Interviewer: The target is ribulose 1,5-bisphosphate carboxylase from Actinomycetes, with this sequence: MPALIVRYEVVPEHVDDIVEAVEVAFAAANERQPEGIRWTYWQGPGDTEFGAILELADGVENPLPGIAAARGVQEAIAKAVAGEPPTPKHVTVIGSYGPGRSSAGV

The starting minibinder is: SRVERTLKKLEKKARTSARFRKYLKSYRMVINQYKEAIRTGASSTIRALFKDALIYLRDIVEVMLAND

The two are predicted to dock like this:
């Protein structure tokens, strides 16, 4: 399964801005319920590290650019990132395990 | 193209900013990955994924340039 992964650090004073932008984006995604993706955002134990993975089913076009709240995350990132640029990396998911979703899953 | 216009603006800022130089390096890398995917005839799914990575970084860079 093809996926994009990103990890970045933010300046401490902008941590809450990232959390809020992500919460707004995920609320919009959960309402829209786009098919064929699995999207996960995480915050590291020191609070200033963030990352995400977006998994796409084969042949699925990424629906997130069509969700305005999802674009709001990139706007927040641009103001908040410290250190290295948040550069997406192409990866292949070779295994996943856990409780399924009520829809078709991953 | 928008990608190329943003690249030129980023190149200009990178002359005087270490922060923008780091972004220039990453932006060039994702551009080259996308061009390589096209040149090698990667599947439409794989080409789209590399394009998504490029657009993700382009959008961040554009916000940074606008706020500078």
């Amino acid at each position: 399964m093809p996926a994009l992964i990103v990890r970045y650090e933010v300046v401490p004073e902008h941590v809450d801005d990232i959390v809020e932008a992500v919460e707004v984006a995920f609320a919009a995604a959960n309402e829209r319920q786009p098919e064929g993706i699995r999207w996960t955002y995480w915050q590291g134990p020191g609070d200033t590290e963030f990352g995400a993975i977006l998994e796409l089913a084969d042949g699925v076009e990424n629906p997130l650019p069509g969700i305005a709240a999802a674009r709001g995350v990139q706007e927040a990132i641009a103001k908040a990132v410290a250190g290295e640029p948040p550069t997406p990396k192409h990866v292949t998911v070779i295994g996943s395990y856990g409780p399924g979703r009520s829809s078709a899953g991953v | 193209s928008r990608v190329e216009r943003t690249l030129k603006k980023l190149e200009k800022k990178a002359r005087t900013s270490a922060r923008f130089r780091k972004y220039l390096k990453s932006y060039r890398m994702v551009i080259n990955q996308y061009k390589e995917a096209i040149r090698t005839g990667a599947s439409s799914t794989i080409r789209a994924l590399f394009k998504d990575a490029l657009i993700y970084l382009r959008d961040i860079v554009e916000v940074m340039l606008a706020n500078d």

Designer: All structures and effects on binding here are a model's predictions, with nothing measured.

Interviewer: What does N67→T do, at the end of the binder's third helix?

Designer: It ranks about the same, so the starting design remains the parent sequence. N67 only grazes the target's K79, and threonine finds no lasting partner. There seems to be little to lose at this edge.

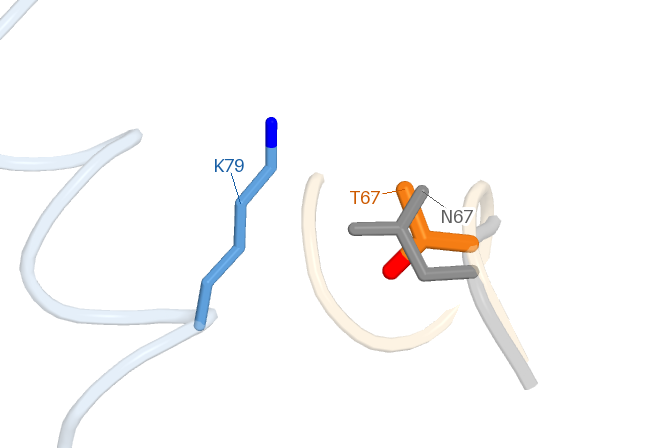
N67→T beside target K79, with the old side chain in gray, the new one in orange and the target in blue. These views use one predicted model apiece and draw its polar contacts as dashes; the discussion ignores those that don't recur across predictions.

Interviewer: And S26→M, in the second helix?

Designer: The modelled interface deteriorates, and serine stays. Both side chains rest against the target's loop residues P85 and T87, but only serine hydrogen-bonds to T87. Elsewhere, binder R19 loses its bond to the target's V81 backbone, while new bonds form to target N62 and Q74. Giving up a small hydroxyl for a long, nonpolar chain is the likely cost.

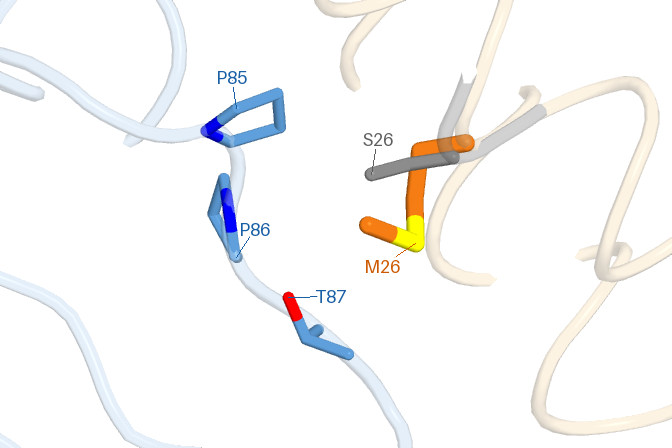
S26→M with target P85, P86 and T87.

Interviewer: How does F50→W, a larger aromatic in the third helix, fare?

Designer: The ranking holds level, and the mutation is dropped. Either ring lies against H90, on a target strand. Binder D52 gains a hydrogen bond to target N62, and binder Y56 and L57 reach target I77 and P88 respectively, yet these additions bring no net benefit.

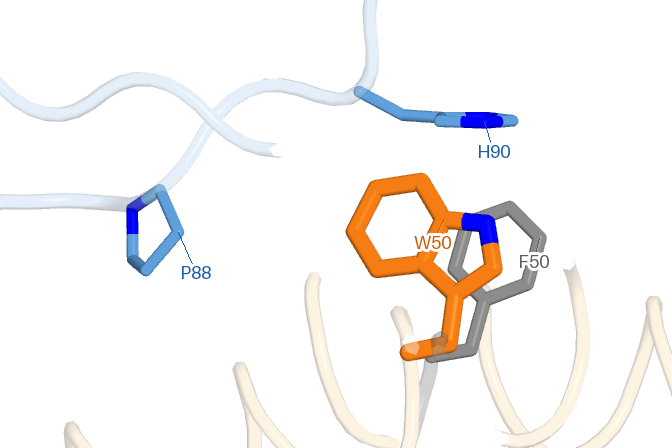
F50→W near target P88 and H90.

Interviewer: What about lengthening an acid on that helix, with D52→E?

Designer: It is expected to make little difference, so it isn't kept. Aspartate leans on the target's N62, whereas glutamate hydrogen-bonds to it and extends to target L4. Binder Y56 gains target I77, and binder S26 loses target P85. The contacts shift, but the negative charge remains.

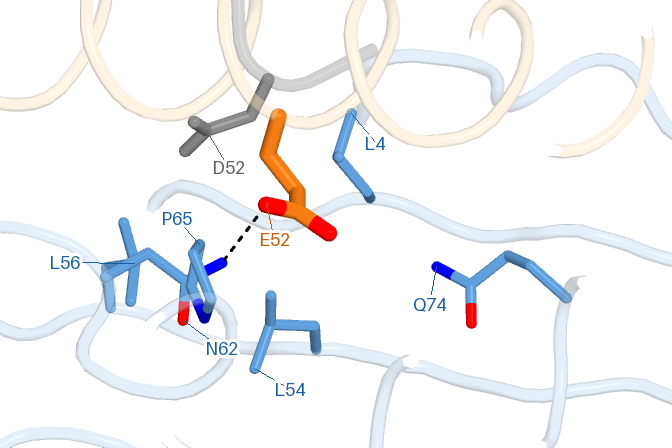
D52→E among target L4, L54, L56, N62, P65 and Q74.

Interviewer: Further along the third helix, what happens with I60→Y?

Designer: That variant ranks far worse and is discarded. Isoleucine fits against Q74, I77 and A78 on a target helix. With tyrosine, the binder can't be placed reliably, so there are no new contacts to interpret. My inference is that the long ring doesn't fit a space suited to a compact, branched side chain.

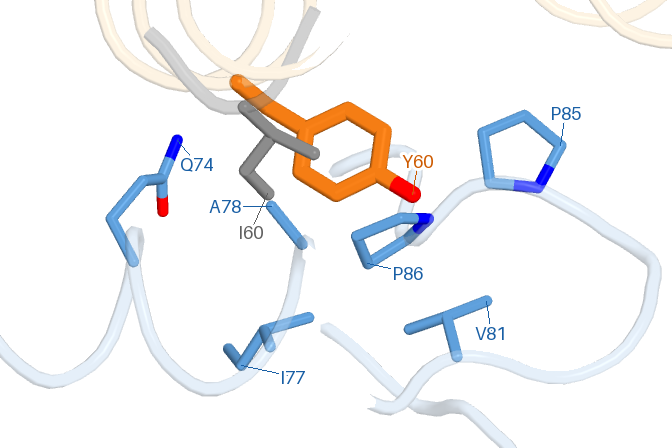
I60→Y with target Q74, I77, A78, V81, P85 and P86.

Interviewer: And Y56→F, one turn earlier?

Designer: The modelled interface improves, and this becomes the parent sequence. Tyrosine sits among the target's V6, Q74, P86 and P88. Phenylalanine keeps those neighbours and adds I77, while binder D59 comes against target Q74. The site is largely nonpolar, so removing the hydroxyl probably spares the cost of burying a polar group while preserving the ring's fit.

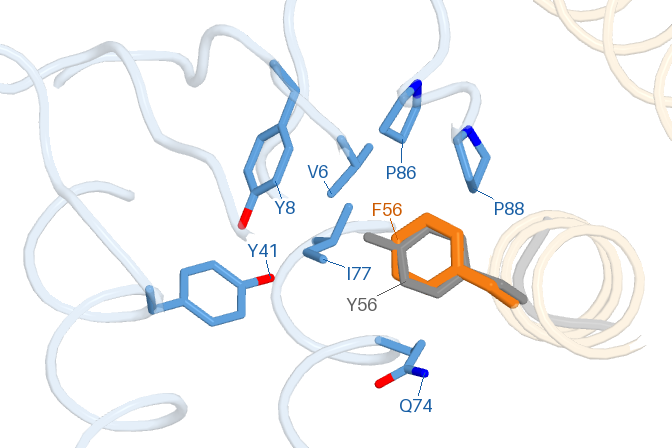
Y56→F among target V6, Y8, Y41, Q74, I77, P86 and P88.

Interviewer: Back in the second helix, what comes of V30→I?

Designer: No real change in rank, so valine stays. Isoleucine's extra carbon turns a glancing touch on the target's T87 into fuller contact, but covering more of that polar loop residue apparently adds little.

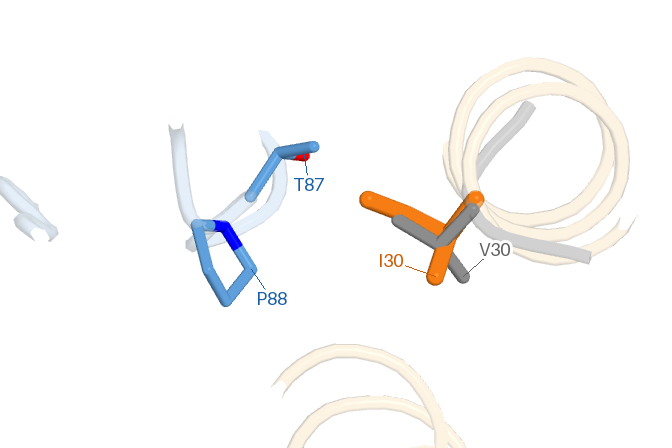
V30→I beside target T87 and P88.

Interviewer: How about R19→Y, near the start of that helix?

Designer: It ranks alongside the parent sequence and isn't adopted. Arginine donates a hydrogen bond to the backbone of target V81, whereas tyrosine merely brushes that residue. This suggests the bond contributes little.

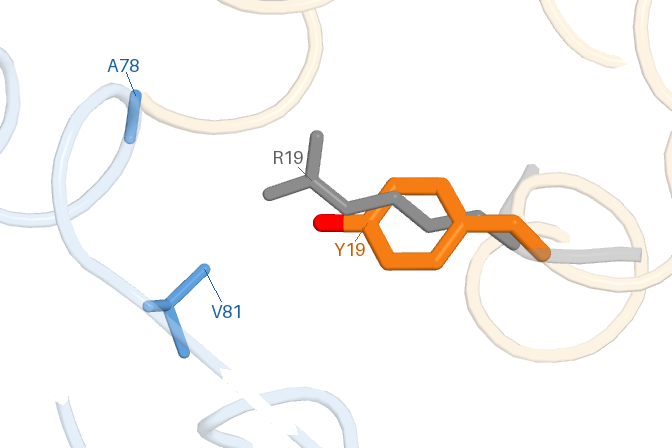
R19→Y near target A78 and V81.

Interviewer: What does F50→S do in the third helix?

Designer: It is expected to help, and joins F56 in the parent sequence. The ring's contact with target H90 dwindles to a light touch, and binder R19 and T45 lose their hydrogen bonds to the target backbone at V81 and G59. However, binder L57 now meets target T87 and P88. A small residue may let the helix settle more comfortably against that loop.

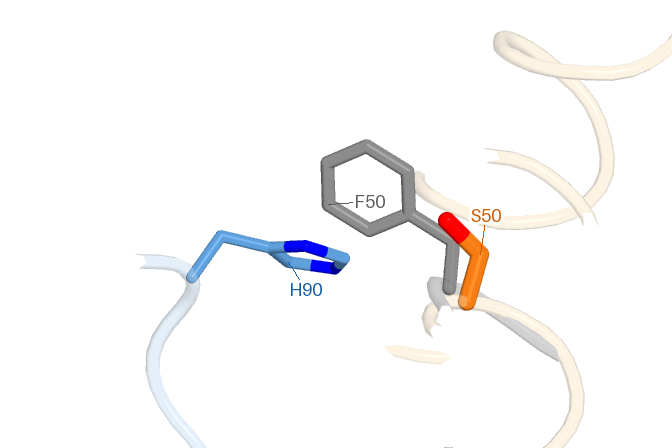
F50→S beside target H90.

Interviewer: And from there, S50→Q?

Designer: This ranks worse, so serine is retained. Glutamine makes no more of target H90 than serine does, and binder L57 loses its hold on target T87 and P88. That fits the idea that a longer side chain alters how the helix sits. L57 may not be the whole explanation, since it also reaches P88 in the tryptophan variant without any gain.

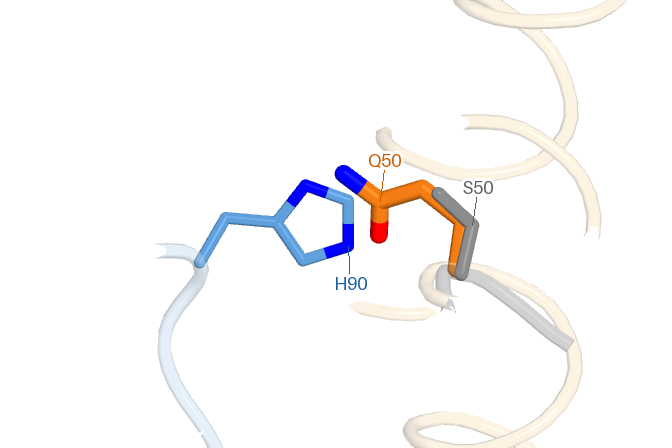
S50→Q beside target H90.

Interviewer: Two residues along, how does D52→S compare?

Designer: It ranks better and is carried forward with S50 and F56. In the parent sequence, aspartate already touches and hydrogen-bonds to target N62, and serine does the same. The differences lie elsewhere: binder A48 meets target E61, and binder S44 and R19 bond to the target backbone at G59 and V81. Since glutamate brings no gain here, I suspect a benefit from shedding bulk or negative charge near the target's acidic loop, which holds D58 and E61.

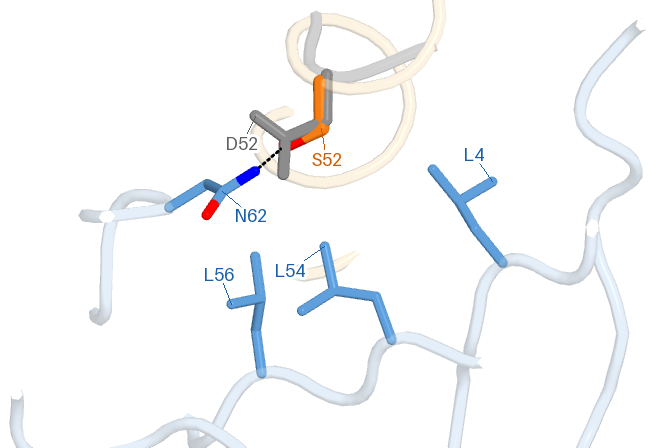
D52→S with target L4, L54, L56 and N62.

Interviewer: What about Q33→E, which adds a charge to the second helix?

Designer: The modelled interface is essentially unchanged, and glutamine remains. Both side chains only skim the target's H90, so the position is probably too peripheral for the difference between amide and acid to register.

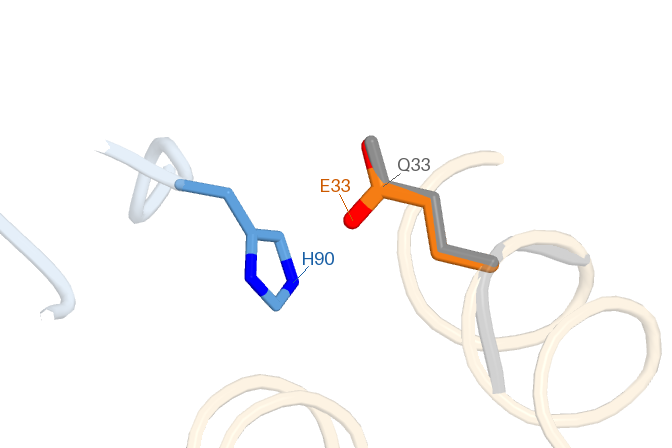
Q33→E near target H90.

Interviewer: And R19→V, on the same helix?

Designer: The effect is neutral, leaving arginine in place. Valine can't supply the side-chain hydrogen bond to the target's V81 backbone and makes no persistent contact. As with tyrosine, losing that bond carries no evident penalty.

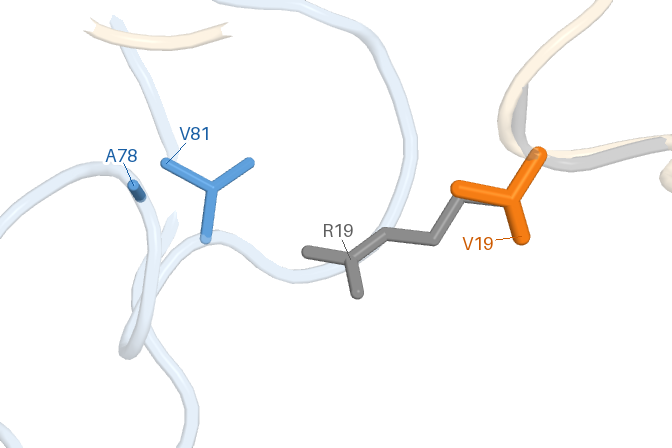
R19→V near target A78 and V81.

Interviewer: Early in the third helix, what is the effect of T45→R?

Designer: The two rank about equally, so the parent sequence stands. Threonine lies against target P2 and hydrogen-bonds to D58. Arginine stretches across the target's M1, P2 and D58 and bonds to its L56 backbone, while binder A48 loses target E61. It looks like an even trade, and no salt bridge appears despite the nearby acid.

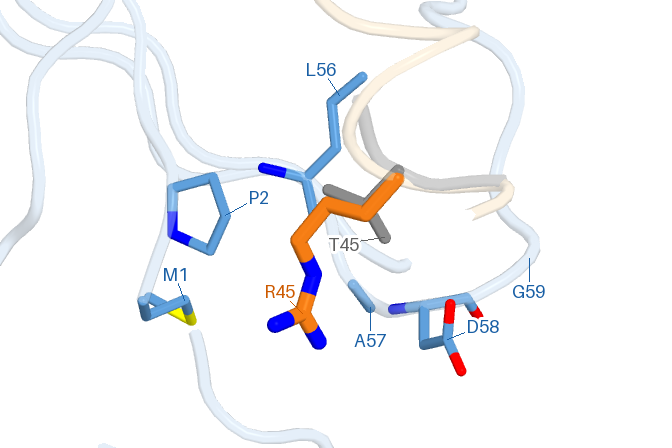
T45→R among target M1, P2, L56, A57, D58 and G59.

Interviewer: One turn on, how does L49→K do?

Designer: It is expected to hurt, and leucine is kept. Leucine covers the target's P2, A3, L4 and L56, a nonpolar patch on its strands. Lysine still reaches P2, A3 and L4, but exchanges L56 for H90. Its carbon chain can partly imitate leucine, though a charged tip is probably costly on a surface that offers so little to compensate it.

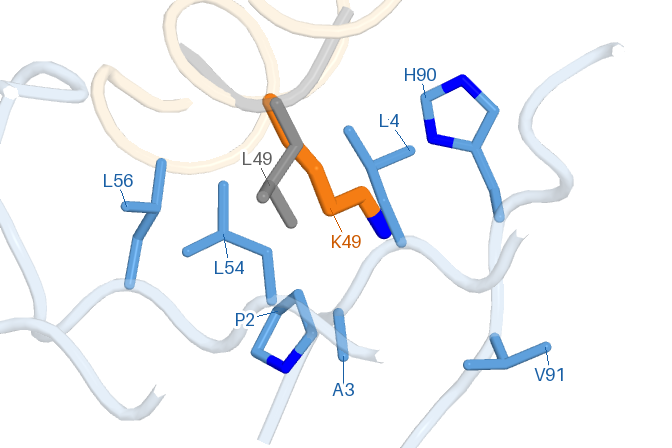
L49→K with target P2, A3, L4, L54, L56, H90 and V91.

Interviewer: What about K22→R, in the second helix?

Designer: The ranking hardly moves, so lysine stays. It lies along target E84 and P85 and forms a salt bridge with E84. Arginine keeps only P85, and binder S44 loses its bond to the target's G59 backbone. Surface salt bridges compete with water, which may be why this one seems dispensable.

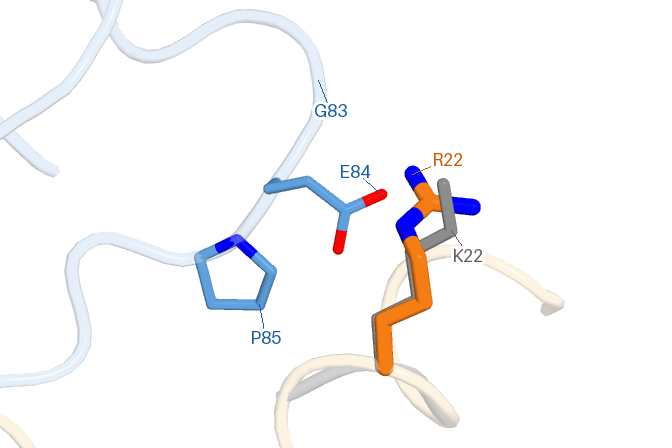
K22→R beside target G83, E84 and P85.

Interviewer: And S44→A, where the third helix begins?

Designer: It is expected neither to help nor to hurt, and isn't taken forward. Without the hydroxyl, the hydrogen bond to the target's G59 backbone disappears, and alanine has no stable contact. So that bond alone is unlikely to explain the gain from D52→S.

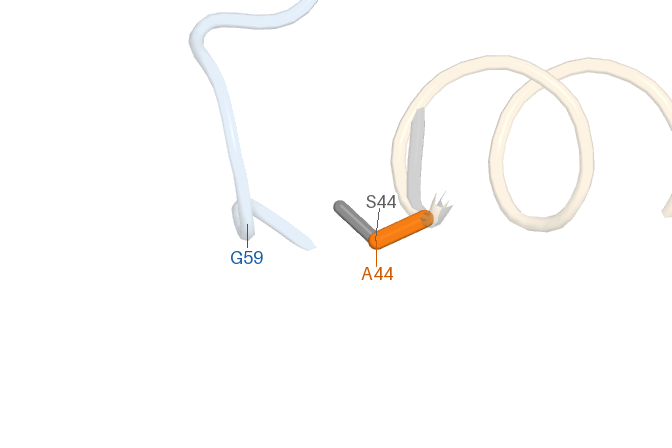
S44→A beside target G59.

Interviewer: What follows from adding a hydroxyl a turn later, with A48→S?

Designer: The variant ties with the parent sequence, which keeps alanine. Where alanine simply rests on target E61, serine hydrogen-bonds to E61 and to the target's V60 backbone. Binder K51 also forms a salt bridge with E61. These contacts look favorable, and don't explain the flat result.

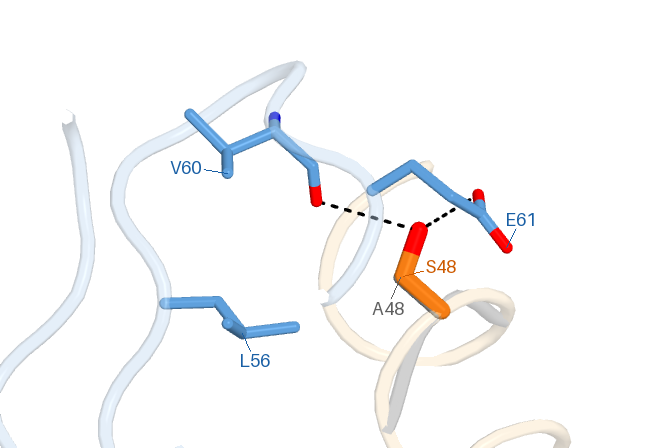
A48→S with target L56, V60 and E61.

Interviewer: How does S50→A turn out?

Designer: The modelled interface holds steady, and serine remains. Both residues make only faint contact with target H90. With alanine matching serine, and glutamine and phenylalanine ranking below it, small size seems to matter more than the hydroxyl.

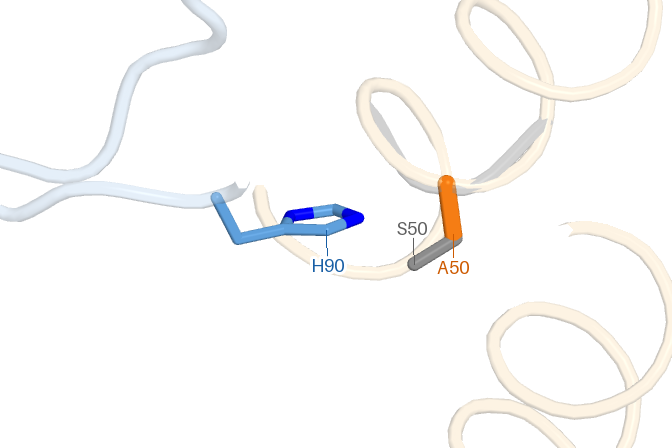
S50→A beside target H90.

Interviewer: Which design ranks best overall?

Designer: The one combining F50→S, D52→S and Y56→F. It ranks far better than the start, and its interface is predicted with confidence. Its sequence is: SRVERTLKKLEKKARTSARFRKYLKSYRMVINQYKEAIRTGASSTIRALSKSALIFLRDIVEVMLAND

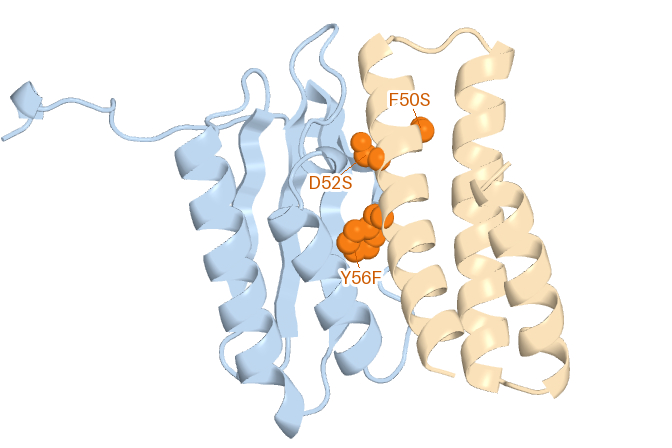
The final complex, with the target in pale blue, the binder in pale orange and the side chains that differ from the start as orange spheres.

Interviewer: What does this target want from a binder?

Designer: The predictions favor a nonpolar ridge along the binder's third helix. That means leucine at 49 on the target's strand patch, phenylalanine at 56 among target V6, I77, P86 and P88, and compact isoleucine at 60 against the target helix. Binder V63 and M64 extend that surface, though no variant probes them.

Beside the ridge, they favor small, uncharged residues: serine or alanine at 50, and serine at 52 bonding to target N62. On the second helix, they prefer serine at 26, bonding to target T87, over methionine.

They argue against lysine at 49, glutamine or an aromatic ring at 50, an acid at 52, a ring hydroxyl at 56 and, above all, tyrosine at 60. Binder positions 19, 22, 30, 33, 44, 45, 48 and 67 tolerate the mutations tried. Predicted binding seems to depend less on extra polar contacts at the rim than on a well-seated nonpolar face with small neighbours.